A tyrosine sits on a helix of the target, a putative zinc-finger domain-containing protein from an Elusimicrobiota bacterium, with other aromatic and acidic residues nearby. The binder is a nanobody, whose three variable loops are CDR1, CDR2 and CDR3.

Target sequence: MIIRCKDILNLLSDFFDDELDFKEEEFLFDHLYQCHRCLQIYNSYKQMLDLFHSLKPIKLEEDMRRSFHKWLHIEIKQIVIKKKYKKL

Starting nanobody: QVQLVESGGGLVQAGGSLRLSCAASGFTSDKYRLYWYRQAPGKEREWVAAIDIFLGSTRYADSVKGRFTISRDNAKNTVYLQMNSLKPEDTAVYYCNVLLRVGPGRYADYWGQGTQVTVSA

Modelled complex:
Amino acid sequence: MIIRCKDILNLLSDFFDDELDFKEEEFLFDHLYQCHRCLQIYNSYKQMLDLFHSLKPIKLEEDMRRSFHKWLHIEIKQIVIKKKYKKL
Amino acid sequence: QVQLVESGGGLVQAGGSLRLSCAASGFTSDKYRLYWYRQAPGKEREWVAAIDIFLGSTRYADSVKGRFTISRDNAKNTVYLQMNSLKPEDTAVYYCNVLLRVGPGRYADYWGQGTQVTVSA
């Protein structure tokens, strides 16, 4: 199964919640090894989680989590658009 | 040639600690995932913990969460499994396993020879 850039946000959320099986992780990791922009999204997601765990209680406010996921979704759309036109 | 050498096993009393090592050689890529598995006599091999070397992510089986910690030393190309609060049911041969990316969607699978961990009551 080939993971597209638009699929990354849901997979990352499930990955950091320990909800992916090993096969899904393999597909996610293979994509991250190849796609620099999605690797940046992965790193940003991880950094946000690490920051909240170090500064505040583990539980994130729902509004903050939704705002970050919206930002990630916009970034994924921009990656898909760029890949469509960079295929020149 | 890829080689994986486990070490650090031994006999320990319940409640004690051990640190296992897996020294990897024979490849230069960091695009691989390293797993710890264990196998007790008469039982099937079971997964214990994993680390992705490129991404730095770790996962643990429910039976060992909070007790075992996987880490690495990039300078020595070695992955560690710190095992705390050991129980007799942790007694097993522990194996490291590397899933090395050799191309897009293509992986090579390597195993070490194992190291014995025995936890006495």
């Amino acid at each position: 199964m080939i993971i597209r850039c638009k699929d990354i946000l849901n997979l990352l959320s499930d990955f950091f919640d320990d909800e992916l099986d090993f096969k899904e992780e393999e597909f996610l990791f293979d994509h991250l090894y190849q796609c620099h922009r999605c690797l940046q999204i992965y790193n940003s997601y991880k950094q946000m989680l690490d920051l909240f765990h170090s500064l505040k209680p583990i539980k994130l406010e729902e509004d903050m989590r939704r705002s970050f996921h919206k930002w990630l979704h916009i970034e994924i759309k921009q990656i898909v658009i760029k890949k469509k036109y960079k295929k020149l | 040639q890829v080689q994986l050498v486990e070490s650090g096993g031994g006999l320990v009393q319940a409640g004690g600690s051990l640190r296992l090592s897996c020294a990897a050689s024979g490849f230069t890529s960091d695009k691989y995932r390293l797993y710890w598995y264990r196998q007790a006599p008469g039982k099937e091999r079971e997964w214990v913990a994993a680390i992705d070397i490129f991404l730095g992510s770790t996962r643990y089986a429910d039976s060992v969460k909070g007790r075992f910690t996987i880490s690495r030393d990039n300078a020595k190309n070695t992955v560690y499994l710190q095992m705390n609060s050991l129980k007799p049911e942790d007694t097993a041969v522990y194996y490291c396993n590397v899933l090395l990316r050799v191309g897009p969607g293509r992986y090579a699978d390597y195993w070490g020879q194992g190291t014995q961990v025995t936890v006495s009551a």

Every structure here is computed, and every outcome comes from comparing modelled interfaces, with nothing measured. Residues are numbered sequentially along each chain, not by an antibody scheme. Each trial swaps nanobody residues in the best design so far, the incumbent. The starting nanobody has no reliably modelled position on the target.

## Trial 1

Problem: How would you characterise the impact of R59S in CDR2 and P104T in CDR3 on the bound state?

Solution: The bound state is predicted to be destabilised, so the incumbent stays. The swaps remove a positive charge and a backbone-stiffening proline, but neither design docks reliably, so contacts cannot explain the loss.

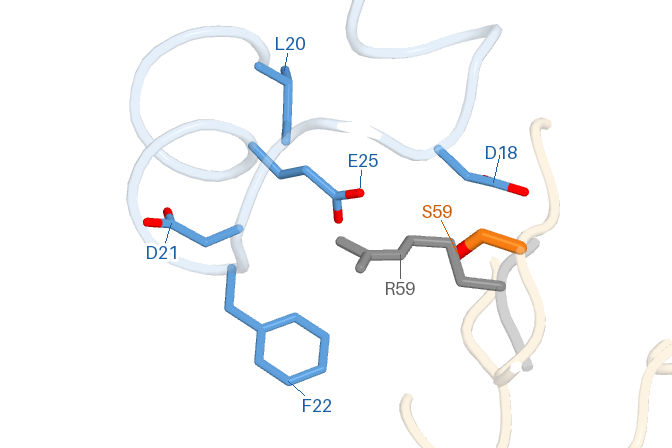
R59S near target Asp18, Phe22 and Glu25, with the old side chain gray, the new one orange and target residues blue. Only one of the repeated predictions is pictured each time, with dashes for its possible hydrogen bonds; only those that persist from model to model count as bonds in the text.

## Trial 2

Problem: Does S57F in CDR2 improve complementarity with the target?

Solution: No, predicted binding is about the same, and the swap is set aside. Where the small, polar serine has no dependable placement, the new ring rests against target Phe15 and Phe29. Aromatic rings suit each other, but this contact alone brings no clear gain.

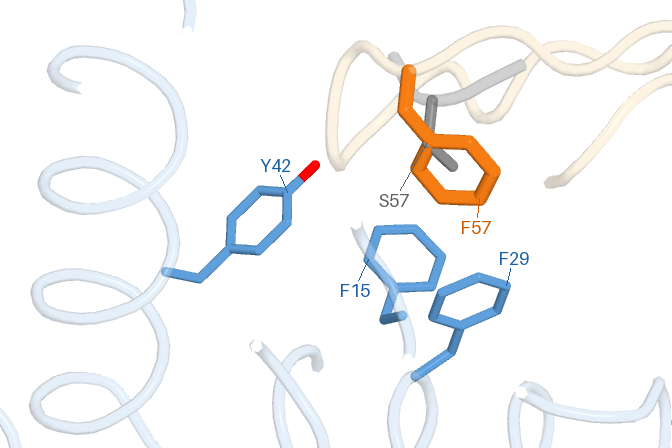
S57F beside target Phe15, Phe29 and Tyr42.

## Trial 3

Problem: What is the effect of L55D in CDR2 on binding?

Solution: Unfavourable: predicted binding suffers, and the leucine stays. A hydrophobic side chain becomes a charged one that is costly to bury. That may matter, though neither design settles into a trustworthy pose.

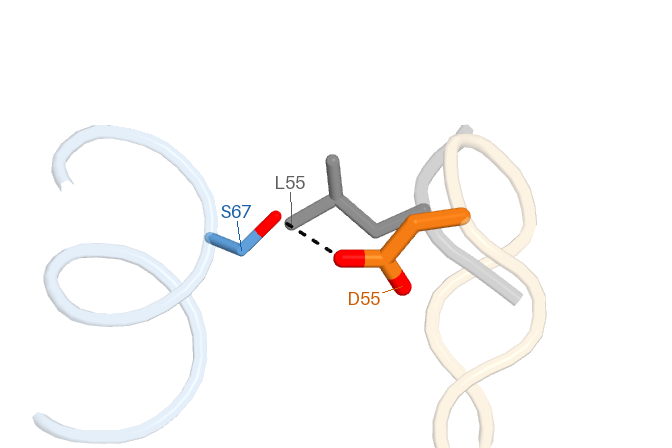
L55D near target Ser67, with the old binder laid onto the new pose.

## Trial 4

Problem: How do S57P in CDR2 and G103A in CDR3 affect the bound state?

Solution: The modelled bound state is essentially unaltered, and neither swap is kept. Both restrict backbone freedom, yet the nanobody's placement remains uncertain.

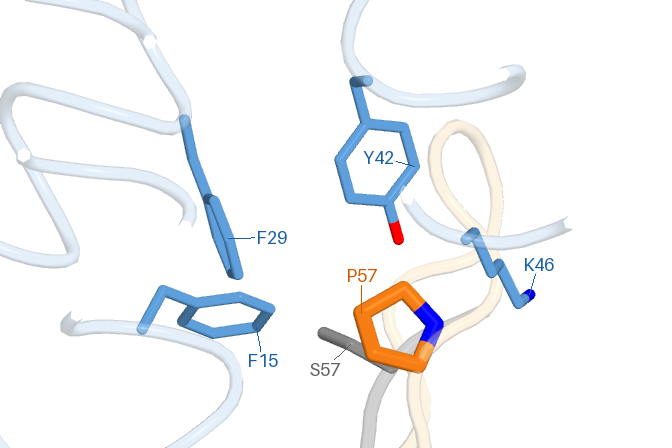
S57P with target Phe15, Phe29, Tyr42 and Lys46.

## Trial 5

Problem: Does R33N in CDR1 improve the fit to the target?

Solution: No, predicted binding worsens, and the arginine stays. Asparagine is shorter and uncharged, plausibly a handicap against an acidic surface, but there are no reliable contacts to confirm this.

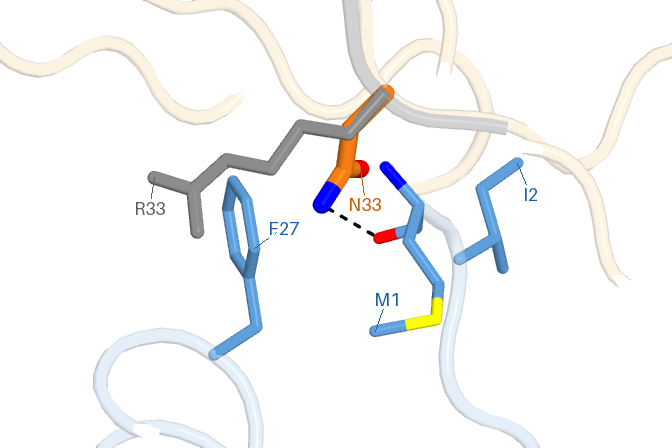
R33N near target Met1, Ile2 and Phe27, with the old binder laid onto the new pose.

## Trial 6

Problem: How would you describe the effect of K31R in CDR1, D52N in CDR2 and G103T in CDR3?

Solution: Unfavourable: binding is expected to suffer, so the incumbent stands. The swaps preserve a positive charge, remove a negative one and put a branched residue in place of glycine. With docking still unresolved, none can be singled out.

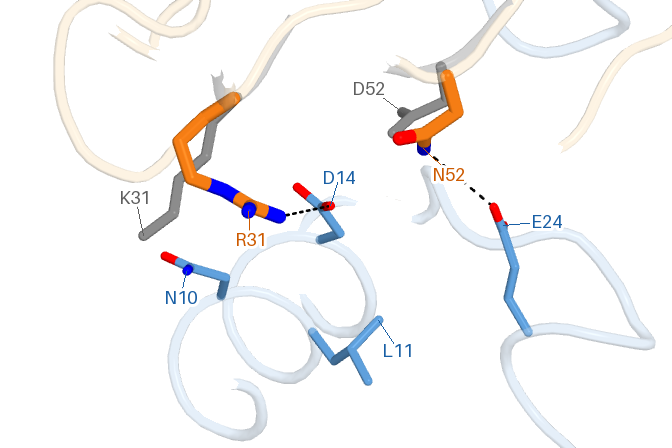
K31R and D52N near target Asn10, Leu11, Asp14 and Glu24, with the old binder laid onto the new pose.

## Trial 7

Problem: What do D52N in CDR2 and G103L in CDR3 do to the bound state?

Solution: They destabilise it in the model and are dropped. As in trial 6, neutralising the nanobody's Asp52 comes with enlarging its Gly103. Either could be responsible, and no dependable pose separates them.

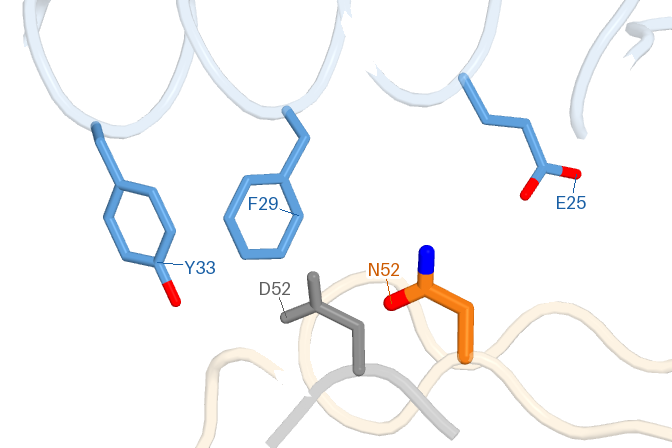
D52N with target Glu25, Phe29 and Tyr33.

## Trial 8

Problem: Do S57F in CDR2, with R101Y and D109N in CDR3, improve complementarity?

Solution: Yes, predicted binding improves, and this design becomes the incumbent. The nanobody now takes up a defined position, with its Phe57 against target Phe15 and Phe29 and its Tyr101 against target Tyr33. Its Asn109 makes no lasting target contact.

S57F alone changes little, so the gain seems to need at least one CDR3 swap. Aromatic packing from both loops is a plausible reason, though losing the charge at position 109 may also contribute.

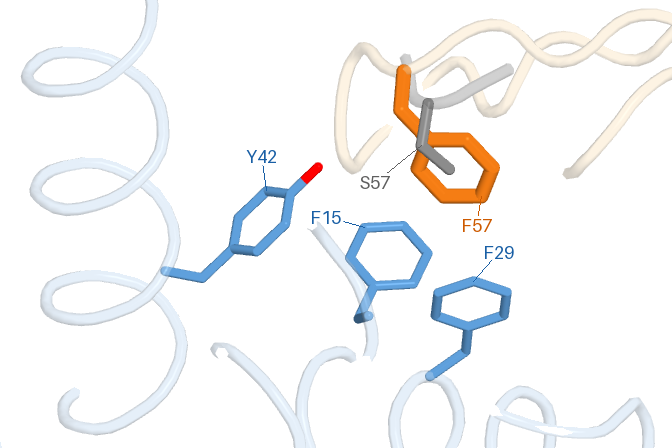
S57F with target Phe15, Phe29 and Tyr42.

## Trial 9

Problem: What effect do Y32F in CDR1 and D52F in CDR2 have on binding?

Solution: Neutral: predicted binding hardly moves, and the incumbent stays. The nanobody's Phe32 only grazes target Tyr33, where its tyrosine makes no steady contact. Position 52 gives up a hydrogen bond and packing with target Tyr33 to lie against target Phe15 and Phe29.

The nanobody's Phe57 shifts from target Phe29 to Phe16 and Lys46. Target Tyr33 gains nanobody Lys31 but loses Arg33 and Leu55. The contacts appear to be traded with no net benefit.

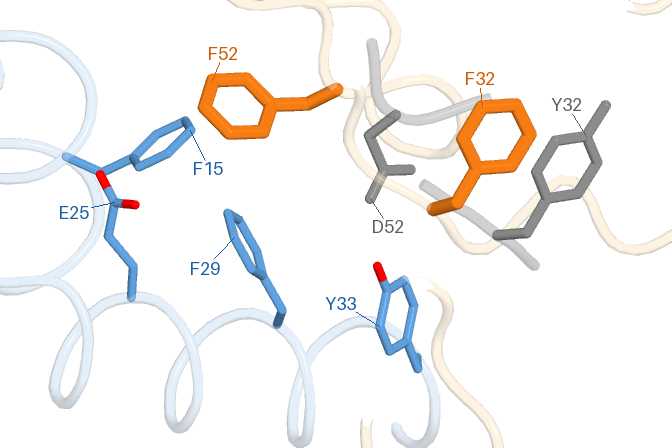
D52F and Y32F with target Phe15, Glu25, Phe29 and Tyr33.

## Trial 10

Problem: How does G56D in CDR2 affect the bound state?

Solution: The computed bound state is about as stable as before, so the swap is not adopted. The aspartate keeps glycine's backbone hydrogen bond to target Lys46 and adds a salt bridge to it, while nanobody Arg59 gains contact with target Phe15. However, nanobody Arg33 loses its salt bridge to target Glu26 and its hydrogen bond to target Tyr33, which may cancel the gains.

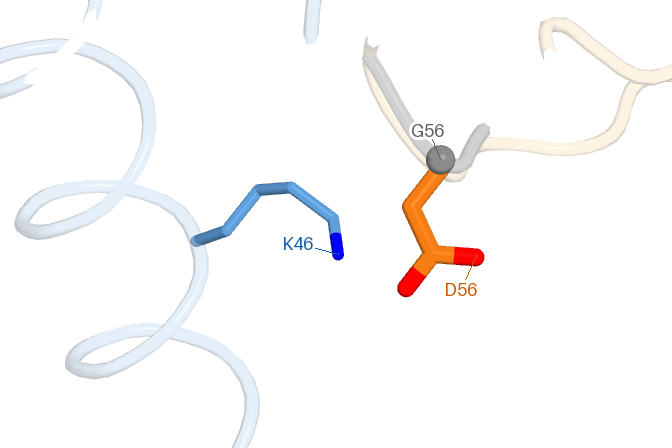
G56D beside target Lys46.

## Trial 11

Problem: Do D52N in CDR2 and Y107R in CDR3 make the interface more complementary?

Solution: Yes, modelled binding improves, and both swaps enter the incumbent. The nanobody's Tyr107 hydrogen-bonds to target Asp30 and leans on target Tyr33, whereas Arg107 forms salt bridges with target Glu26 and Asp30. Its Asn52 loses the aspartate's hydrogen bond to target Tyr33 and merely brushes that ring and Phe29.

Nanobody Lys31 gains packing on target Tyr33, while Arg33 and Leu55 let go of it and Pro104 leaves target Gln34. Both swaps make the nanobody more positive beside an acidic helix, which may outweigh these losses, but neither is tested alone.

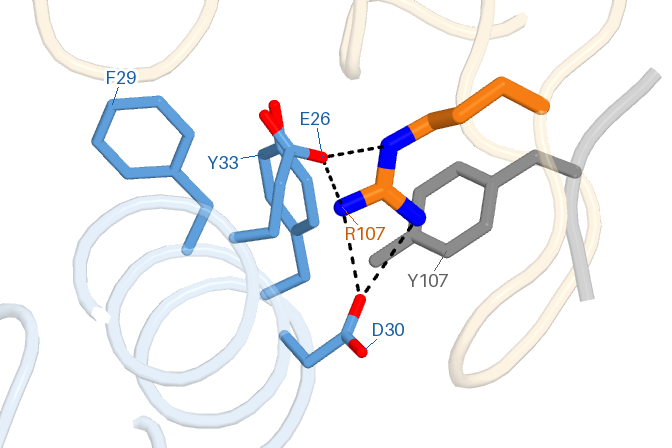
Y107R with target Glu26, Phe29, Asp30 and Tyr33.

## Trial 12

Problem: What is the effect of R33L in CDR1, L55S in CDR2 and R107V in CDR3?

Solution: Strongly unfavourable: predicted binding falls sharply, and the incumbent holds. In the incumbent, Arg33 pairs with target Glu26 and lies on Phe29, Arg107 pairs with target Glu26 and Asp30, and Leu55 nestles among target Phe29, Leu32 and Tyr42. The variant no longer docks reliably. Removing these charges and the hydrophobic anchor together probably explains this, though their shares are unknown.

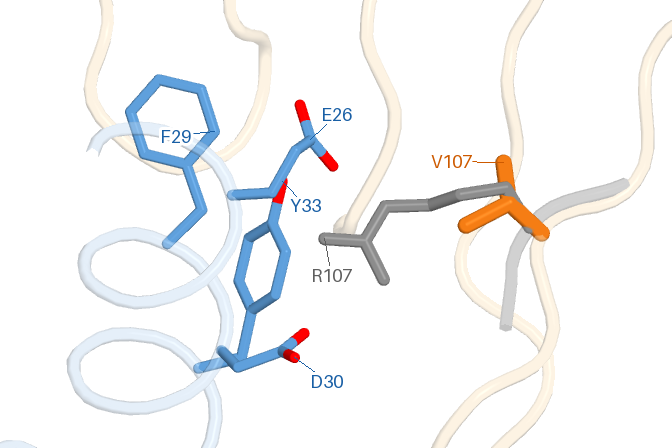
R107V with target Glu26, Phe29, Asp30 and Tyr33, the variant laid onto the earlier design's pose.

## Trial 13

Problem: What impact do R59K in CDR2, with G103A and G105Y in CDR3, have on the bound state?

Solution: It is predicted to be greatly destabilised, and the swaps are discarded. The nanobody's Lys59 keeps the arginine's salt bridges to target Asp18 and Glu25, while its Ala103 loses a faint touch on target Asp30. Its Tyr105 retains the backbone hydrogen bond to target Asp30 and adds packing there and on Ile2 and Phe27. Nanobody Asn52 gains a hydrogen bond to target Tyr33.

These contacts do not explain the drop. Replacing the glycines may strain CDR3, but that is conjecture.

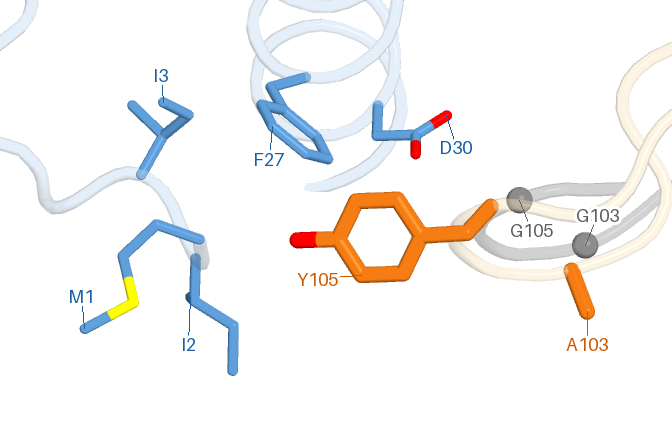
G105Y and G103A with target Met1, Ile2, Ile3, Phe27 and Asp30.

## Trial 14

Problem: Does L55F in CDR2 improve complementarity?

Solution: No, predicted binding is far worse, and the leucine remains. The ring keeps leucine's contacts with target Phe29, Leu32 and Tyr42, including the backbone hydrogen bond to Tyr42, and also reaches target Tyr33 and Leu39. Meanwhile nanobody Lys31 loses its hydrogen bond to the backbone of target Tyr33. The larger, flatter side chain may crowd the pocket and displace its neighbours, so touching more residues need not mean fitting better.

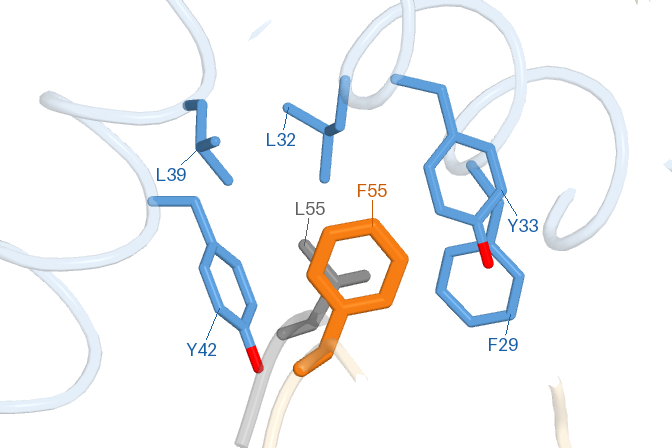
L55F among target Phe29, Leu32, Tyr33, Leu39 and Tyr42.

## Trial 15

Problem: How would you characterise the effect of F54Y and F57R in CDR2, with Y101M in CDR3?

Solution: Very unfavourable: expected binding drops steeply, and the incumbent stays. Its Phe54 lies on target Tyr33 and Leu39, its Phe57 on target Phe15 and Phe29, and its Tyr101 on target Tyr33. The variant has no dependable pose. Adding a hydroxyl and a charge at hydrophobic contacts while removing rings probably disrupts the packing, but no single swap can be blamed.

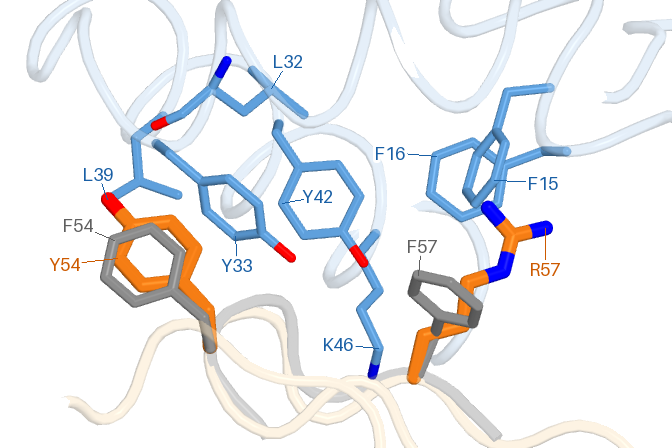
F57R and F54Y near target Phe15, Phe16, Tyr33, Leu39 and Lys46, the variant laid onto the earlier design's pose.

## Trial 16

Problem: How does G56D in CDR2 affect the bound state of the present incumbent?

Solution: The bound state is predicted to be stabilised, and the swap is kept. Position 56 retains its backbone hydrogen bond to target Lys46, with no salt bridge this time. Nanobody Asn52 gains a hydrogen bond to target Tyr33, and nanobody Phe57 moves from target Phe29 to Phe16.

The benefit may come from a resettling of CDR2. The same swap is neutral in trial 10, so its value appears to depend on the accompanying D52N and Y107R.

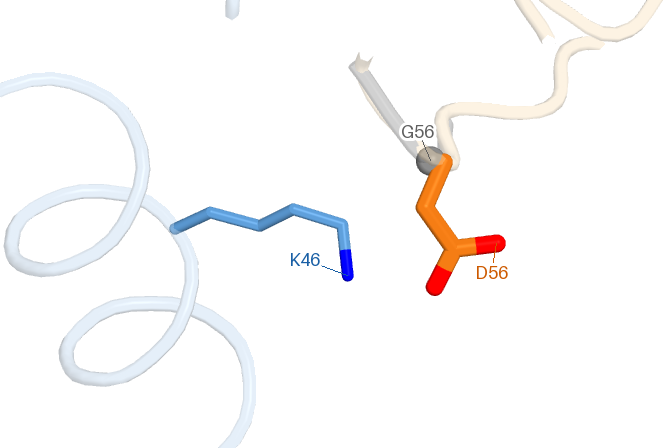
G56D next to target Lys46.

## What the target wants

The best design overall is that of trial 16, carrying D52N, G56D, S57F, R101Y, Y107R and D109N. It has a confidently modelled interface and is predicted to bind far better than the start.

Final nanobody: QVQLVESGGGLVQAGGSLRLSCAASGFTSDKYRLYWYRQAPGKEREWVAAINIFLDFTRYADSVKGRFTISRDNAKNTVYLQMNSLKPEDTAVYYCNVLLYVGPGRRANYWGQGTQVTVSA

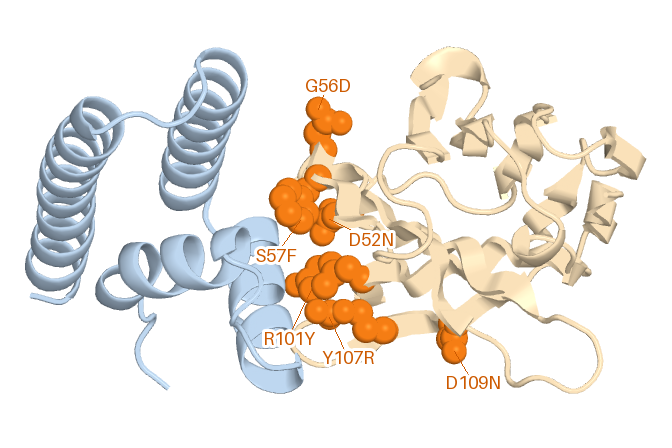
The whole final complex, with the target pale blue, the binder pale orange and the side chains that differ from the start as orange spheres.

The predictions favour a binder that surrounds target Tyr33, here with packing from Lys31, Phe54 and Tyr101 and hydrogen bonds from Lys31 and Asn52. Beside it, they favour a leucine at nanobody position 55 for the pocket of target Phe29, Leu32 and Tyr42, and an aromatic ring at 57 for target Phe15 and Phe16.

The acidic residues appear to want long, positive side chains: nanobody Arg33 for target Glu26, Arg107 for Glu26 and Asp30, and Arg59 for Asp18 and Glu25. Backbone hydrogen bonds from nanobody Asp56 to target Lys46 and from Gly105 to target Asp30 complete the interface.

The clearest things to avoid, from single swaps, are phenylalanine or aspartate at nanobody position 55 and asparagine in place of its Arg33. Combined swaps also caution against removing the arginines, disturbing the aromatic contacts or replacing the CDR3 glycines, although they isolate no individual cause.